Researcher: The target is a VRR-NUC domain protein from Xylanimonas, and the site spans helices, a strand and a loop near its C-terminus.

Target sequence: MNRDQYVAAVAKDMTERALQSQVEALMRETGWMFFHPADNRPNARGRVQSITAGYPDLHGVRRDREIYIELKRQNGRVSDAQKTWLHALEALGHEVHVFRPDDLLSGRILAALTGRITTETKD

Starting nanobody: QVQLVESGGGLVQAEGSLRLSCLVSGDPFFSYPLGWYRQAPGKQREFVARIGNVGTTKYADSVRGRFTISKDNSKKTLYLQMGSLQPEDTAVYYCRLDGYGGYWGQGTQVTVSS

A model of the two together, with the target as the first chain:
């Protein structure tokens, strides 16, 4: 198994919960305050009682940036409810990402958390 | 290292159509917004269109309804479909990736004859 095959296998196997734990660790190490809506989790009966379905998994802030992050398994689908939230936030000018395990393993998530995004120029 | 290579420019008559392509090398294609800008001789570079990380599009007023931005993730390629072209659309068109302070392509010439 070469390195590319190994990375692909690890990415395919990573759960969303494992990805979230790693991304939260990176956010802490790179100076983000962040929020994971605990009320988005289904209760013991599988119901979400207080938050509209599809809200992003993480909301992060730093002095110079604000981001919203949706997390998915490598082959996980972004639901229609999730797409609605993400598009609305992006249309308002917020920085929005959908991250998957290969984004973590490649260093793309770390680069995004430490990088600078050029503000969209209005015309 | 990120490289952006535009193609698809050329000479076209007014009311014609062109499709510009921008091939983006590397993984930053997936993580940052992408856009098109243009610069006519003697003028400042101006915004044309932008597509965000989750597909939200924005257009300059001068091209809204005539141009369509899109991307193909499997090919790491950004597109600009240009329709109803007019002589004032004549410019060098640049692809931009809005990460790491911004990356630009070298541009492709679009010339619209009357």
């Amino acid at each position: 198994m070469n390195r590319d095959q190994y990375v692909a296998a690890v990415a395919k196997d990573m759960t969303e919960r494992a990805l979230q734990s790693q991304v939260e660790a990176l956010m802490r190490e790179t100076g983000w305050m962040f929020f994971h809506p605990a009320d988005n989790r289904p209760n013991a009966r599988g119901r979400v009682q207080s938050i509209t379905a599809g809200y992003p998994d993480l909301h992060g802030v730093r002095r110079d940036r604000e981001i919203y992050i949706e997390l998915k398994r490598q082959n996980g689908r972004v639901s229609d409810a999730q797409k609605t939230w993400l598009h609305a936030l992006e249309a308002l000018g917020h920085e929005v990402h959908v991250f998957r395990p290969d984004d973590l393993l490649s260093g793309r998530i770390l680069a995004a958390l430490t990088g600078r995004i050029t503000t969209e120029t209005k015309d | 290292q990120v490289q952006l290579v535009e193609s698809g420019g050329g000479l076209v008559q007014a009311e014609g159509s062109l499709r510009l392509s921008c091939l983006v090398s590397g993984d930053p294609f997936f993580s940052y917004p992408l856009g098109w800008y243009r610069q006519a001789p003697g003028k400042q570079r101006e915004f044309v269109a932008r597509i965000g990380n989750v597909g939200t599009t924005k257009y300059a007023d001068s091209v809204r309804g005539r141009f369509t931005i899109s991307k193909d993730n499997s090919k790491k390629t950004l597109y600009l479909q240009m329709g109803s072209l007019q002589p004032e659309d004549t410019a060098v068109y640049y692809c931009r990736l809005d990460g790491y302070g911004g990356y630009w392509g070298q541009g492709t010439q679009v010339t619209v004859s009357s």

How are mutations judged?

Modeller: Structures and effects on binding are all computed, not measured. Each trial mutates the template, the best design so far, and is compared with it. Numbering is sequential along each chain and follows no antibody scheme.

Researcher: Would the binder mutations Tyr32Arg in CDR1 and Asn53Asp in CDR2 be worth keeping?

Modeller: No, predicted binding declines. Tyr32 rests against target Ile117, while Asn53 hydrogen-bonds to target Glu90, Val96 and His97. The variant cannot be placed reliably. An aspartate might repel Glu90, but either mutation could be responsible.

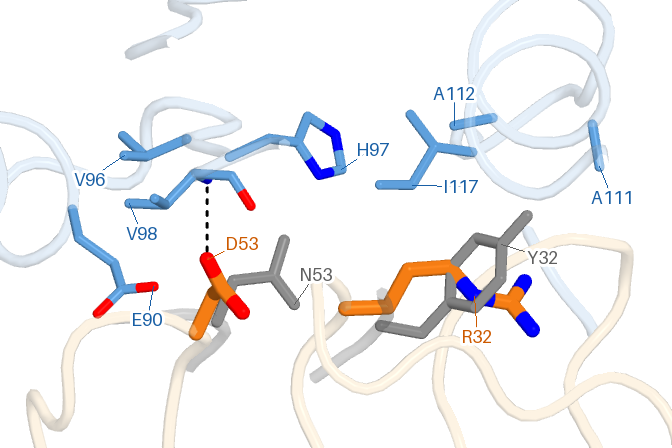
Asn53Asp and Tyr32Arg near target Glu90, His97 and Ile117, with old side chains gray, new ones orange and target residues blue. Throughout, dashed lines are the polar contacts of just the one model drawn; a bond that most other predictions lack is treated as absent in the text.

Researcher: How does Thr56Tyr in CDR2 affect the favourability of binding?

Modeller: It goes down in the prediction. Thr56 hydrogen-bonds to target His87 and Glu90 and sits against Ala91 on the same helix. Tyrosine's contacts are uncertain, but its ring probably carries the hydroxyl too far out to replace threonine's.

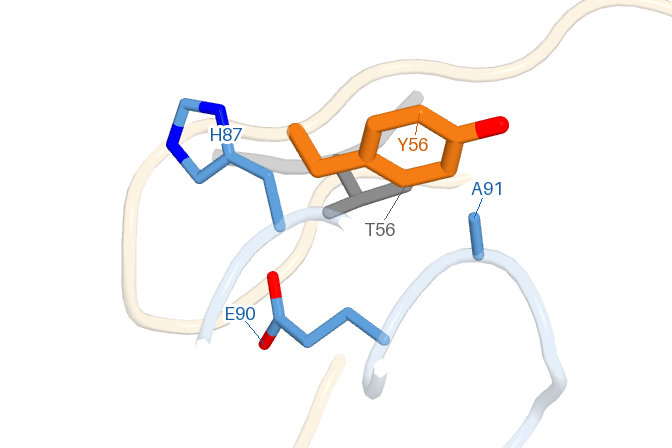
Thr56Tyr beside target His87, Glu90 and Ala91.

Researcher: Does the Val54Pro, Thr56Arg variant bind more tightly or more loosely than the template?

Modeller: More loosely, as modelled. Binder Val54 touches target Leu86, and its backbone hydrogen-bonds to target His87 and Glu90. No dependable arrangement emerges for the variant. Proline lacks a backbone amide hydrogen and arginine is much longer than threonine, so either could disrupt CDR2's bonding.

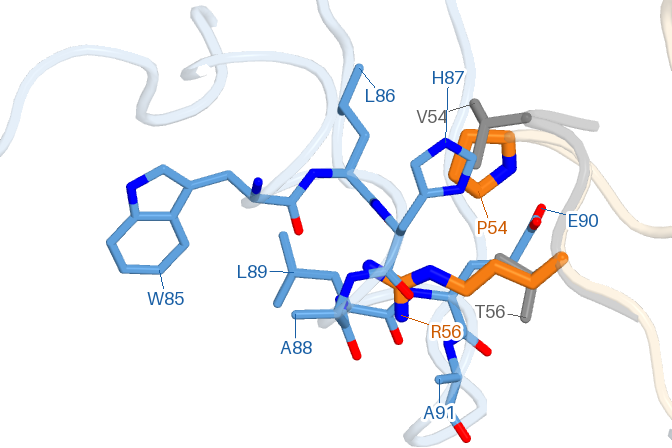
Val54Pro and Thr56Arg laid onto the template's pose, near target Leu86, His87 and Glu90.

Researcher: Tighter or looser binding after Val54Ile with Thr56Ser?

Modeller: Looser, by prediction, with the new contacts unresolved. Isoleucine adds bulk against the target helix. Serine keeps the hydroxyl but drops a methyl group that may help it fit against target Glu90 and Ala91. The two effects cannot be separated here.

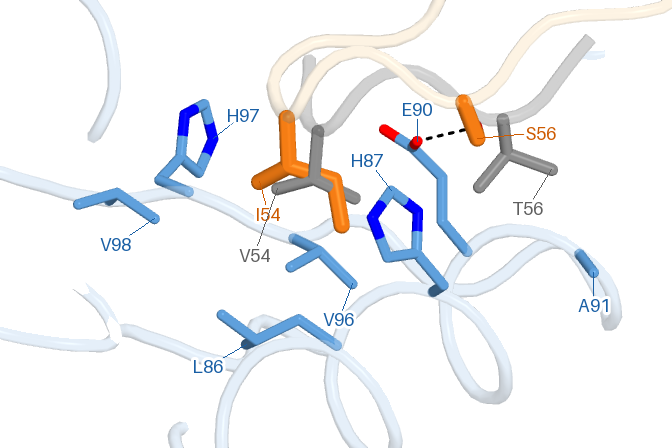
Val54Ile and Thr56Ser near target Leu86, His87, Glu90 and Ala91.

Researcher: If we make Gly52Ala in CDR2 and Tyr100Leu in CDR3, do we lose affinity?

Modeller: Yes, predicted affinity falls. Gly52 only grazes target Glu90, while Tyr100 lies against target Ala111 and shares a backbone hydrogen bond with target Arg116. The variant's placement is unclear; crowding in CDR2 and loss of the aromatic ring are both possible causes.

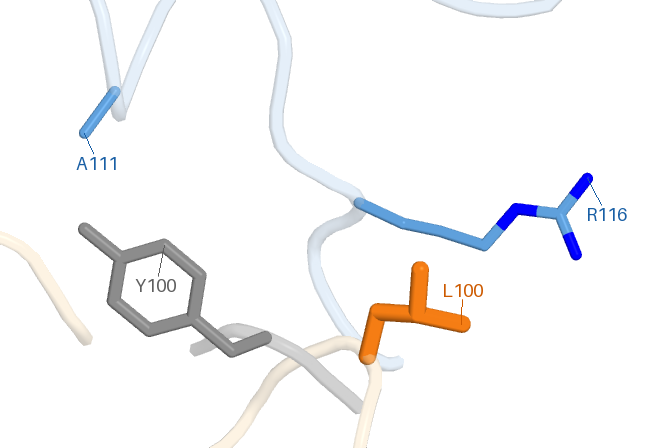
Tyr100Leu laid onto the template's pose, near target Ala111 and Arg116.

Researcher: Would Asp27Glu in CDR1, together with Asn53Ser, be worth adopting?

Modeller: No, computed binding weakens. Asp27 forms a salt bridge with target Arg108. Glutamate keeps the charge but moves it outward, and serine may be too short to reach the target strand as asparagine does. Without a trustworthy structure, both explanations are tentative.

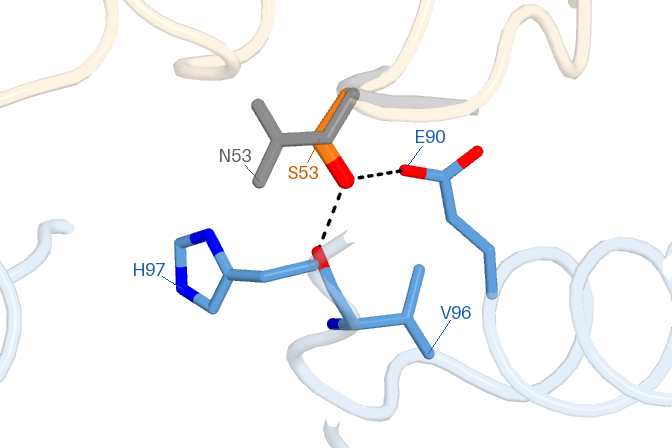
Asn53Ser beside target Glu90, Val96 and His97.

Researcher: What do Gly52Leu and the CDR3 mutation Asp98Asn do to the favourability of binding?

Modeller: They are predicted to lower it. Gly52 scarcely meets the target and Asp98 has no steady contact, so the old contacts explain little, and the new ones are undetermined. Replacing glycine might strain CDR2.

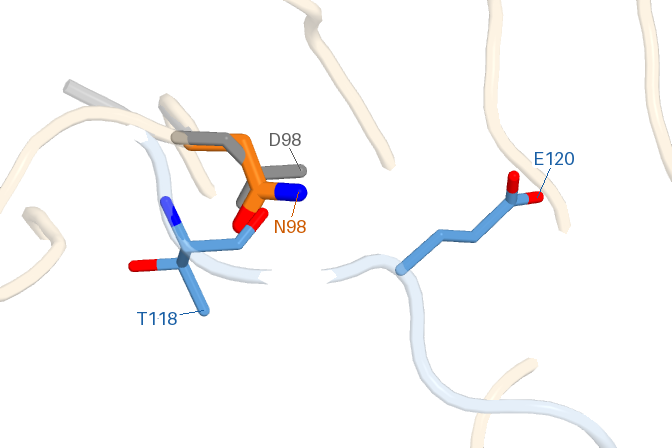
Asp98Asn laid onto the template's pose, near target Thr118 and Glu120.

Researcher: With Asn53Ser and Thr56Ser, is the target held more tightly or more loosely?

Modeller: More loosely, the prediction says, and no clear binding mode appears. Both serines can hydrogen-bond, but they may not reproduce Asn53's reach to target His97 or Thr56's fit against the helix.

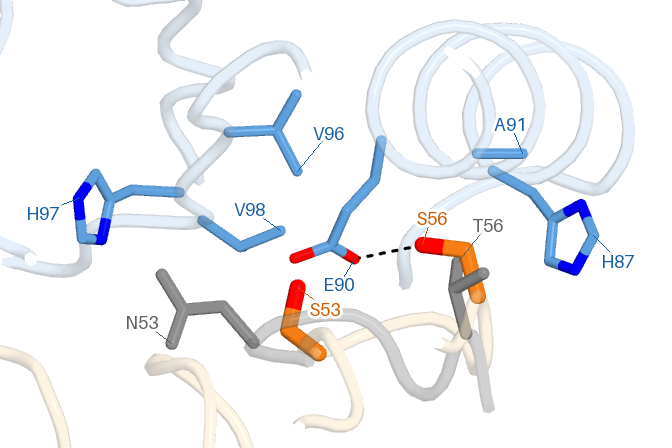
Thr56Ser and Asn53Ser near target His87, Glu90, Ala91 and His97.

Researcher: Tighter or looser after Val54Glu alone?

Modeller: Looser, as computed. Valine nestles against target Leu86, His87 and Glu90. Glutamate's position is uncertain, but a negative charge probably sits poorly between a hydrophobic leucine and another acid.

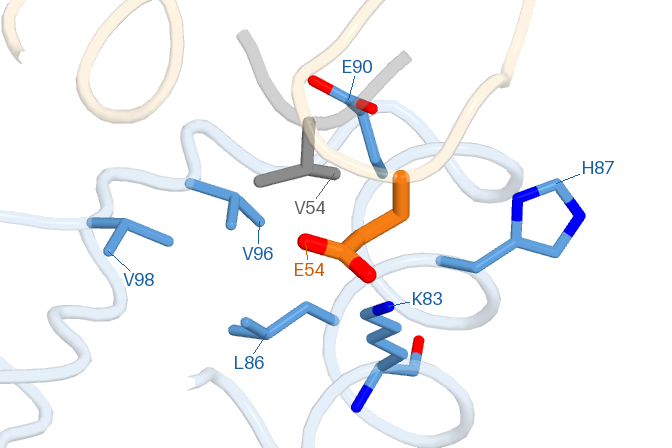
Val54Glu among target Leu86, His87 and Glu90.

Researcher: Do we lose affinity with Gly52Leu plus Gly102Glu in CDR3?

Modeller: Yes, expected affinity drops, so the starting design remains the template. These glycines only brush target Glu90 and Thr118, respectively, and the variant has no settled pose. Contacts do not explain the loss, though larger residues could distort the loops.

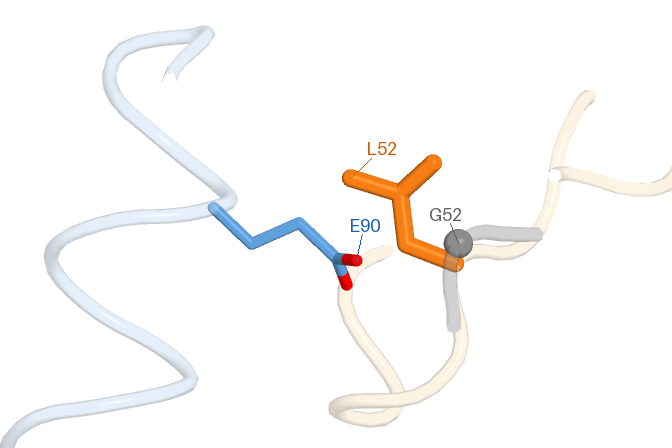
Gly52Leu laid onto the template's pose, beside target Glu90.

Researcher: Would Ser31Asn in CDR1 be worth keeping?

Modeller: Yes, predicted binding improves greatly, and this becomes the template. Serine hardly reaches target His97 and Arg108. Asparagine hydrogen-bonds to the backbone of Arg108 and rests against target Ala112, while binder Val54 gains contact with His97. The longer amide seems to span a gap that serine leaves open.

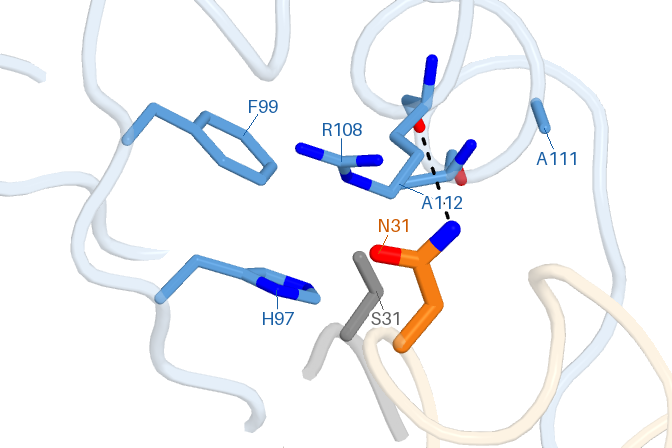
Ser31Asn near target His97, Arg108 and Ala112.

Researcher: How does the favourability of binding respond to Gly55Phe in CDR2 with Gly102Leu?

Modeller: It falls sharply in the prediction. Gly55 lightly touches target His87 and Glu90, as Gly102 does target Thr118. The variant finds no convincing placement. One or both positions may lack room for a bulky hydrophobic group.

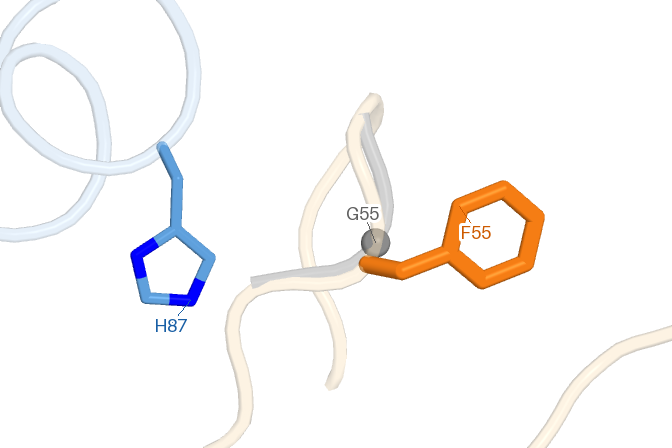
Gly55Phe beside target His87.

Researcher: Does Asp98Asn alone bind more tightly or more loosely than the template?

Modeller: More loosely, as modelled. In this template, Asp98 shares a backbone hydrogen bond with target Thr118, whereas asparagine keeps no steady contact. Since that bond involves neither side chain, the acid may help indirectly by shaping CDR3.

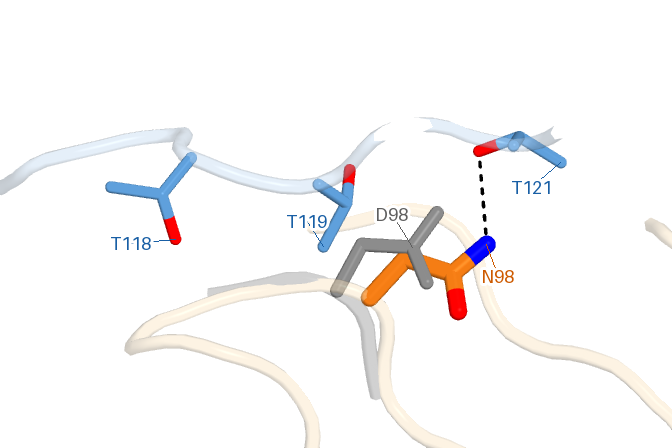
Asp98Asn near target Thr118, Thr119 and Thr121.

Researcher: Tighter or looser after Tyr100Asp with Gly102Gln?

Modeller: Tighter, by prediction, and both join Asn31 in the template. Tyr100, which by now lies against target Gly115, gives way to an aspartate that only skims Gly115 and nearby Ile117. Gln102 makes no lasting contact. These contacts do not account for the gain, and neither mutation can be credited alone.

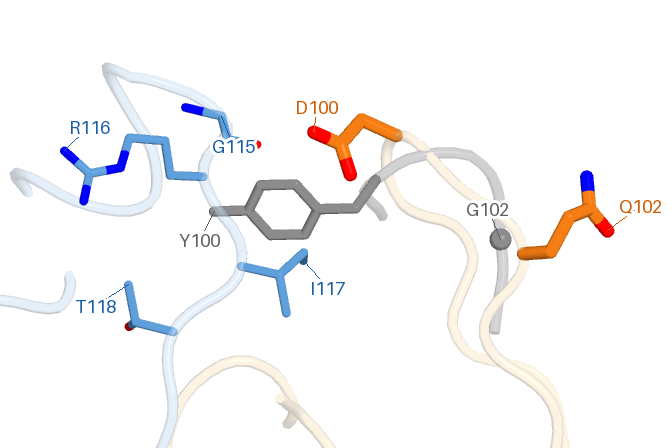
Tyr100Asp and Gly102Gln near target Gly115, Arg116, Ile117 and Thr118.

Researcher: If we make Asn53Val and Val54Ile, do we lose affinity?

Modeller: No, predicted affinity rises, and both enter the template. Val53 gives up the hydrogen bond to target Val96 but rests against His97. Ile54 keeps valine's contacts and adds target His87. Both retain their backbone bonds to target Glu90, and binder Asp100 gains packing and a hydrogen bond to the backbone of target Ile117. Closer nonpolar contact may explain the gain. Isoleucine's acceptance here also casts suspicion on Thr56Ser in their earlier pairing, although the template differs.

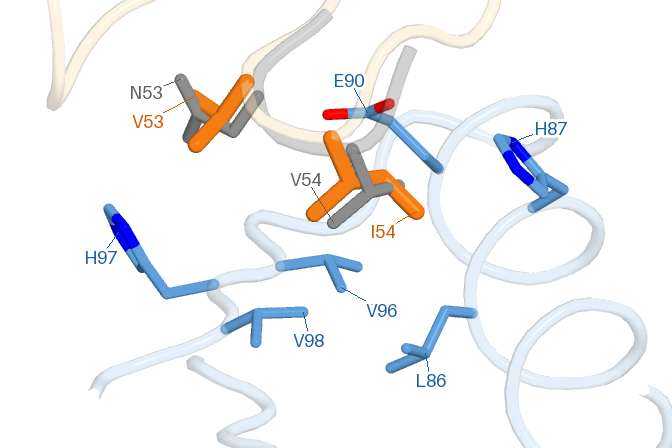
Val54Ile and Asn53Val near target Leu86, His87, Glu90, Val96 and His97.

Researcher: Would Asn31Gly with Ile54Glu be worth adopting?

Modeller: No, computed binding declines steeply, leaving no reliable pose. Glycine removes the amide that bonds to target Arg108, and glutamate puts charge where isoleucine meets target Leu86 and Val96. Both probably hurt, in line with the single mutations at these positions.

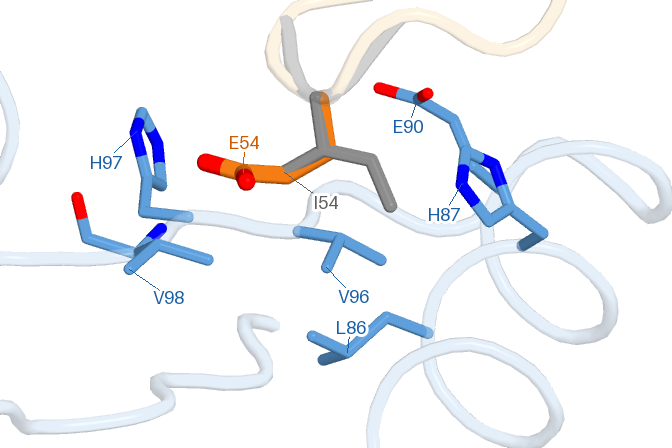
Ile54Glu laid onto the template's pose, near target Leu86, Glu90 and Val96.

Researcher: How does Val53Ile affect the favourability of binding?

Modeller: It goes down in the prediction. Isoleucine keeps the backbone bond to target Glu90 and the contact with His97, but binder Asp100 loses its hydrogen bond and packing with target Ile117. The extra carbon may shift the binder enough to disturb CDR3.

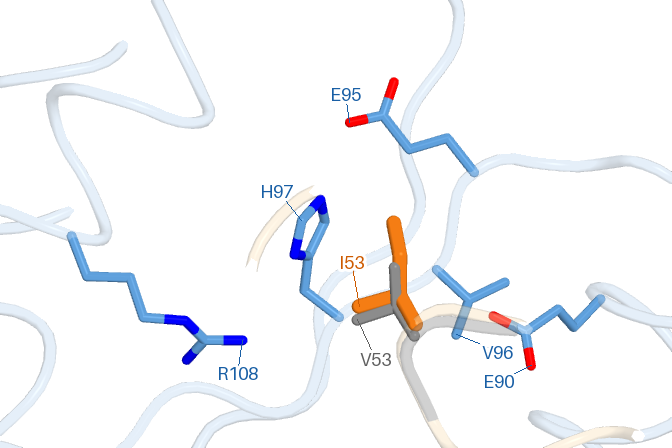
Val53Ile near target Glu90, Val96 and His97.

Researcher: Does the Ile54Met, Thr56Ser variant bind more tightly or more loosely than the template?

Modeller: Far more loosely, as predicted, and its contacts cannot be assigned. Flexible methionine may fill the space by target Leu86 and Val96 less well than branched isoleucine, and serine again removes threonine's methyl beside the helix. Either could contribute.

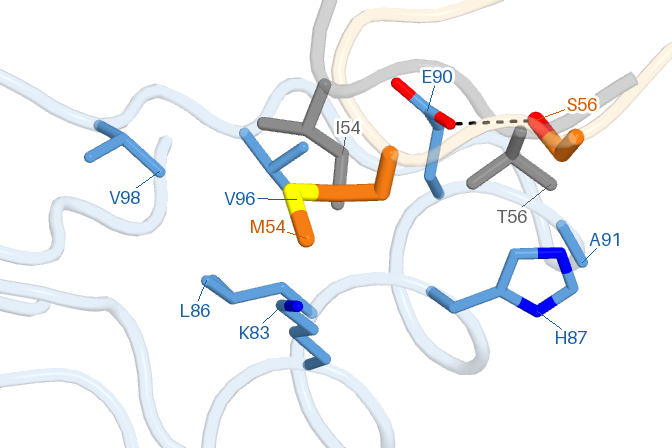
Ile54Met and Thr56Ser near target Leu86, His87, Glu90, Ala91 and Val96.

Researcher: Which design is best overall?

Modeller: The one carrying Ser31Asn, Asn53Val, Val54Ile, Tyr100Asp and Gly102Gln. It is predicted to bind far better than the start, with a confidently modelled interface.

Final sequence: QVQLVESGGGLVQAEGSLRLSCLVSGDPFFNYPLGWYRQAPGKQREFVARIGVIGTTKYADSVRGRFTISKDNSKKTLYLQMGSLQPEDTAVYYCRLDGDGQYWGQGTQVTVSS

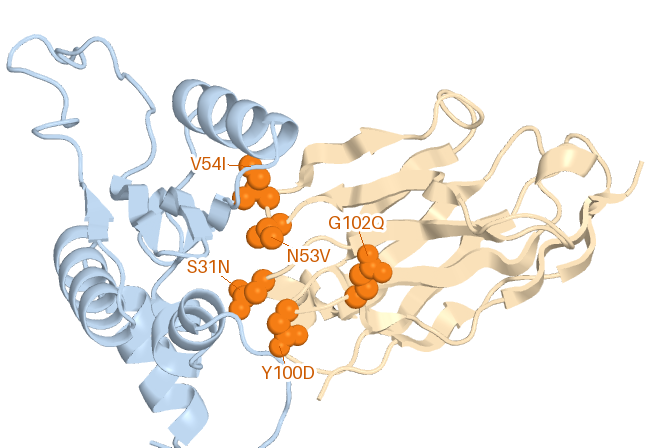
The whole final complex, with the target pale blue, the binder pale orange and side chains that differ from the start as orange spheres.

Researcher: What does this target want from a binder?

Modeller: In CDR1, the predictions favour asparagine at 31, the one gain traced to a single mutation, bonding to the backbone of target Arg108 while binder Asp27 pairs with that arginine's charge.

In CDR2, they favour the branched hydrophobic pair Val53 and Ile54 against the target's helix and strand, with backbone bonds to target Glu90. Threonine at 56 supplies both a hydroxyl and compact packing, and every variant replacing it fares worse.

Target Ile117 gathers binder Val2, Pro28, Tyr32, Asp100 and Tyr103, a mostly nonpolar and aromatic group. Position 100 need not be aromatic, though aspartate is supported only together with Gln102.

The predictions argue against glutamate at binder position 54, tyrosine at 56, isoleucine in place of Val53 and asparagine at 98. They also suggest keeping the glycines at 52 and 55, although that evidence comes only from paired mutations.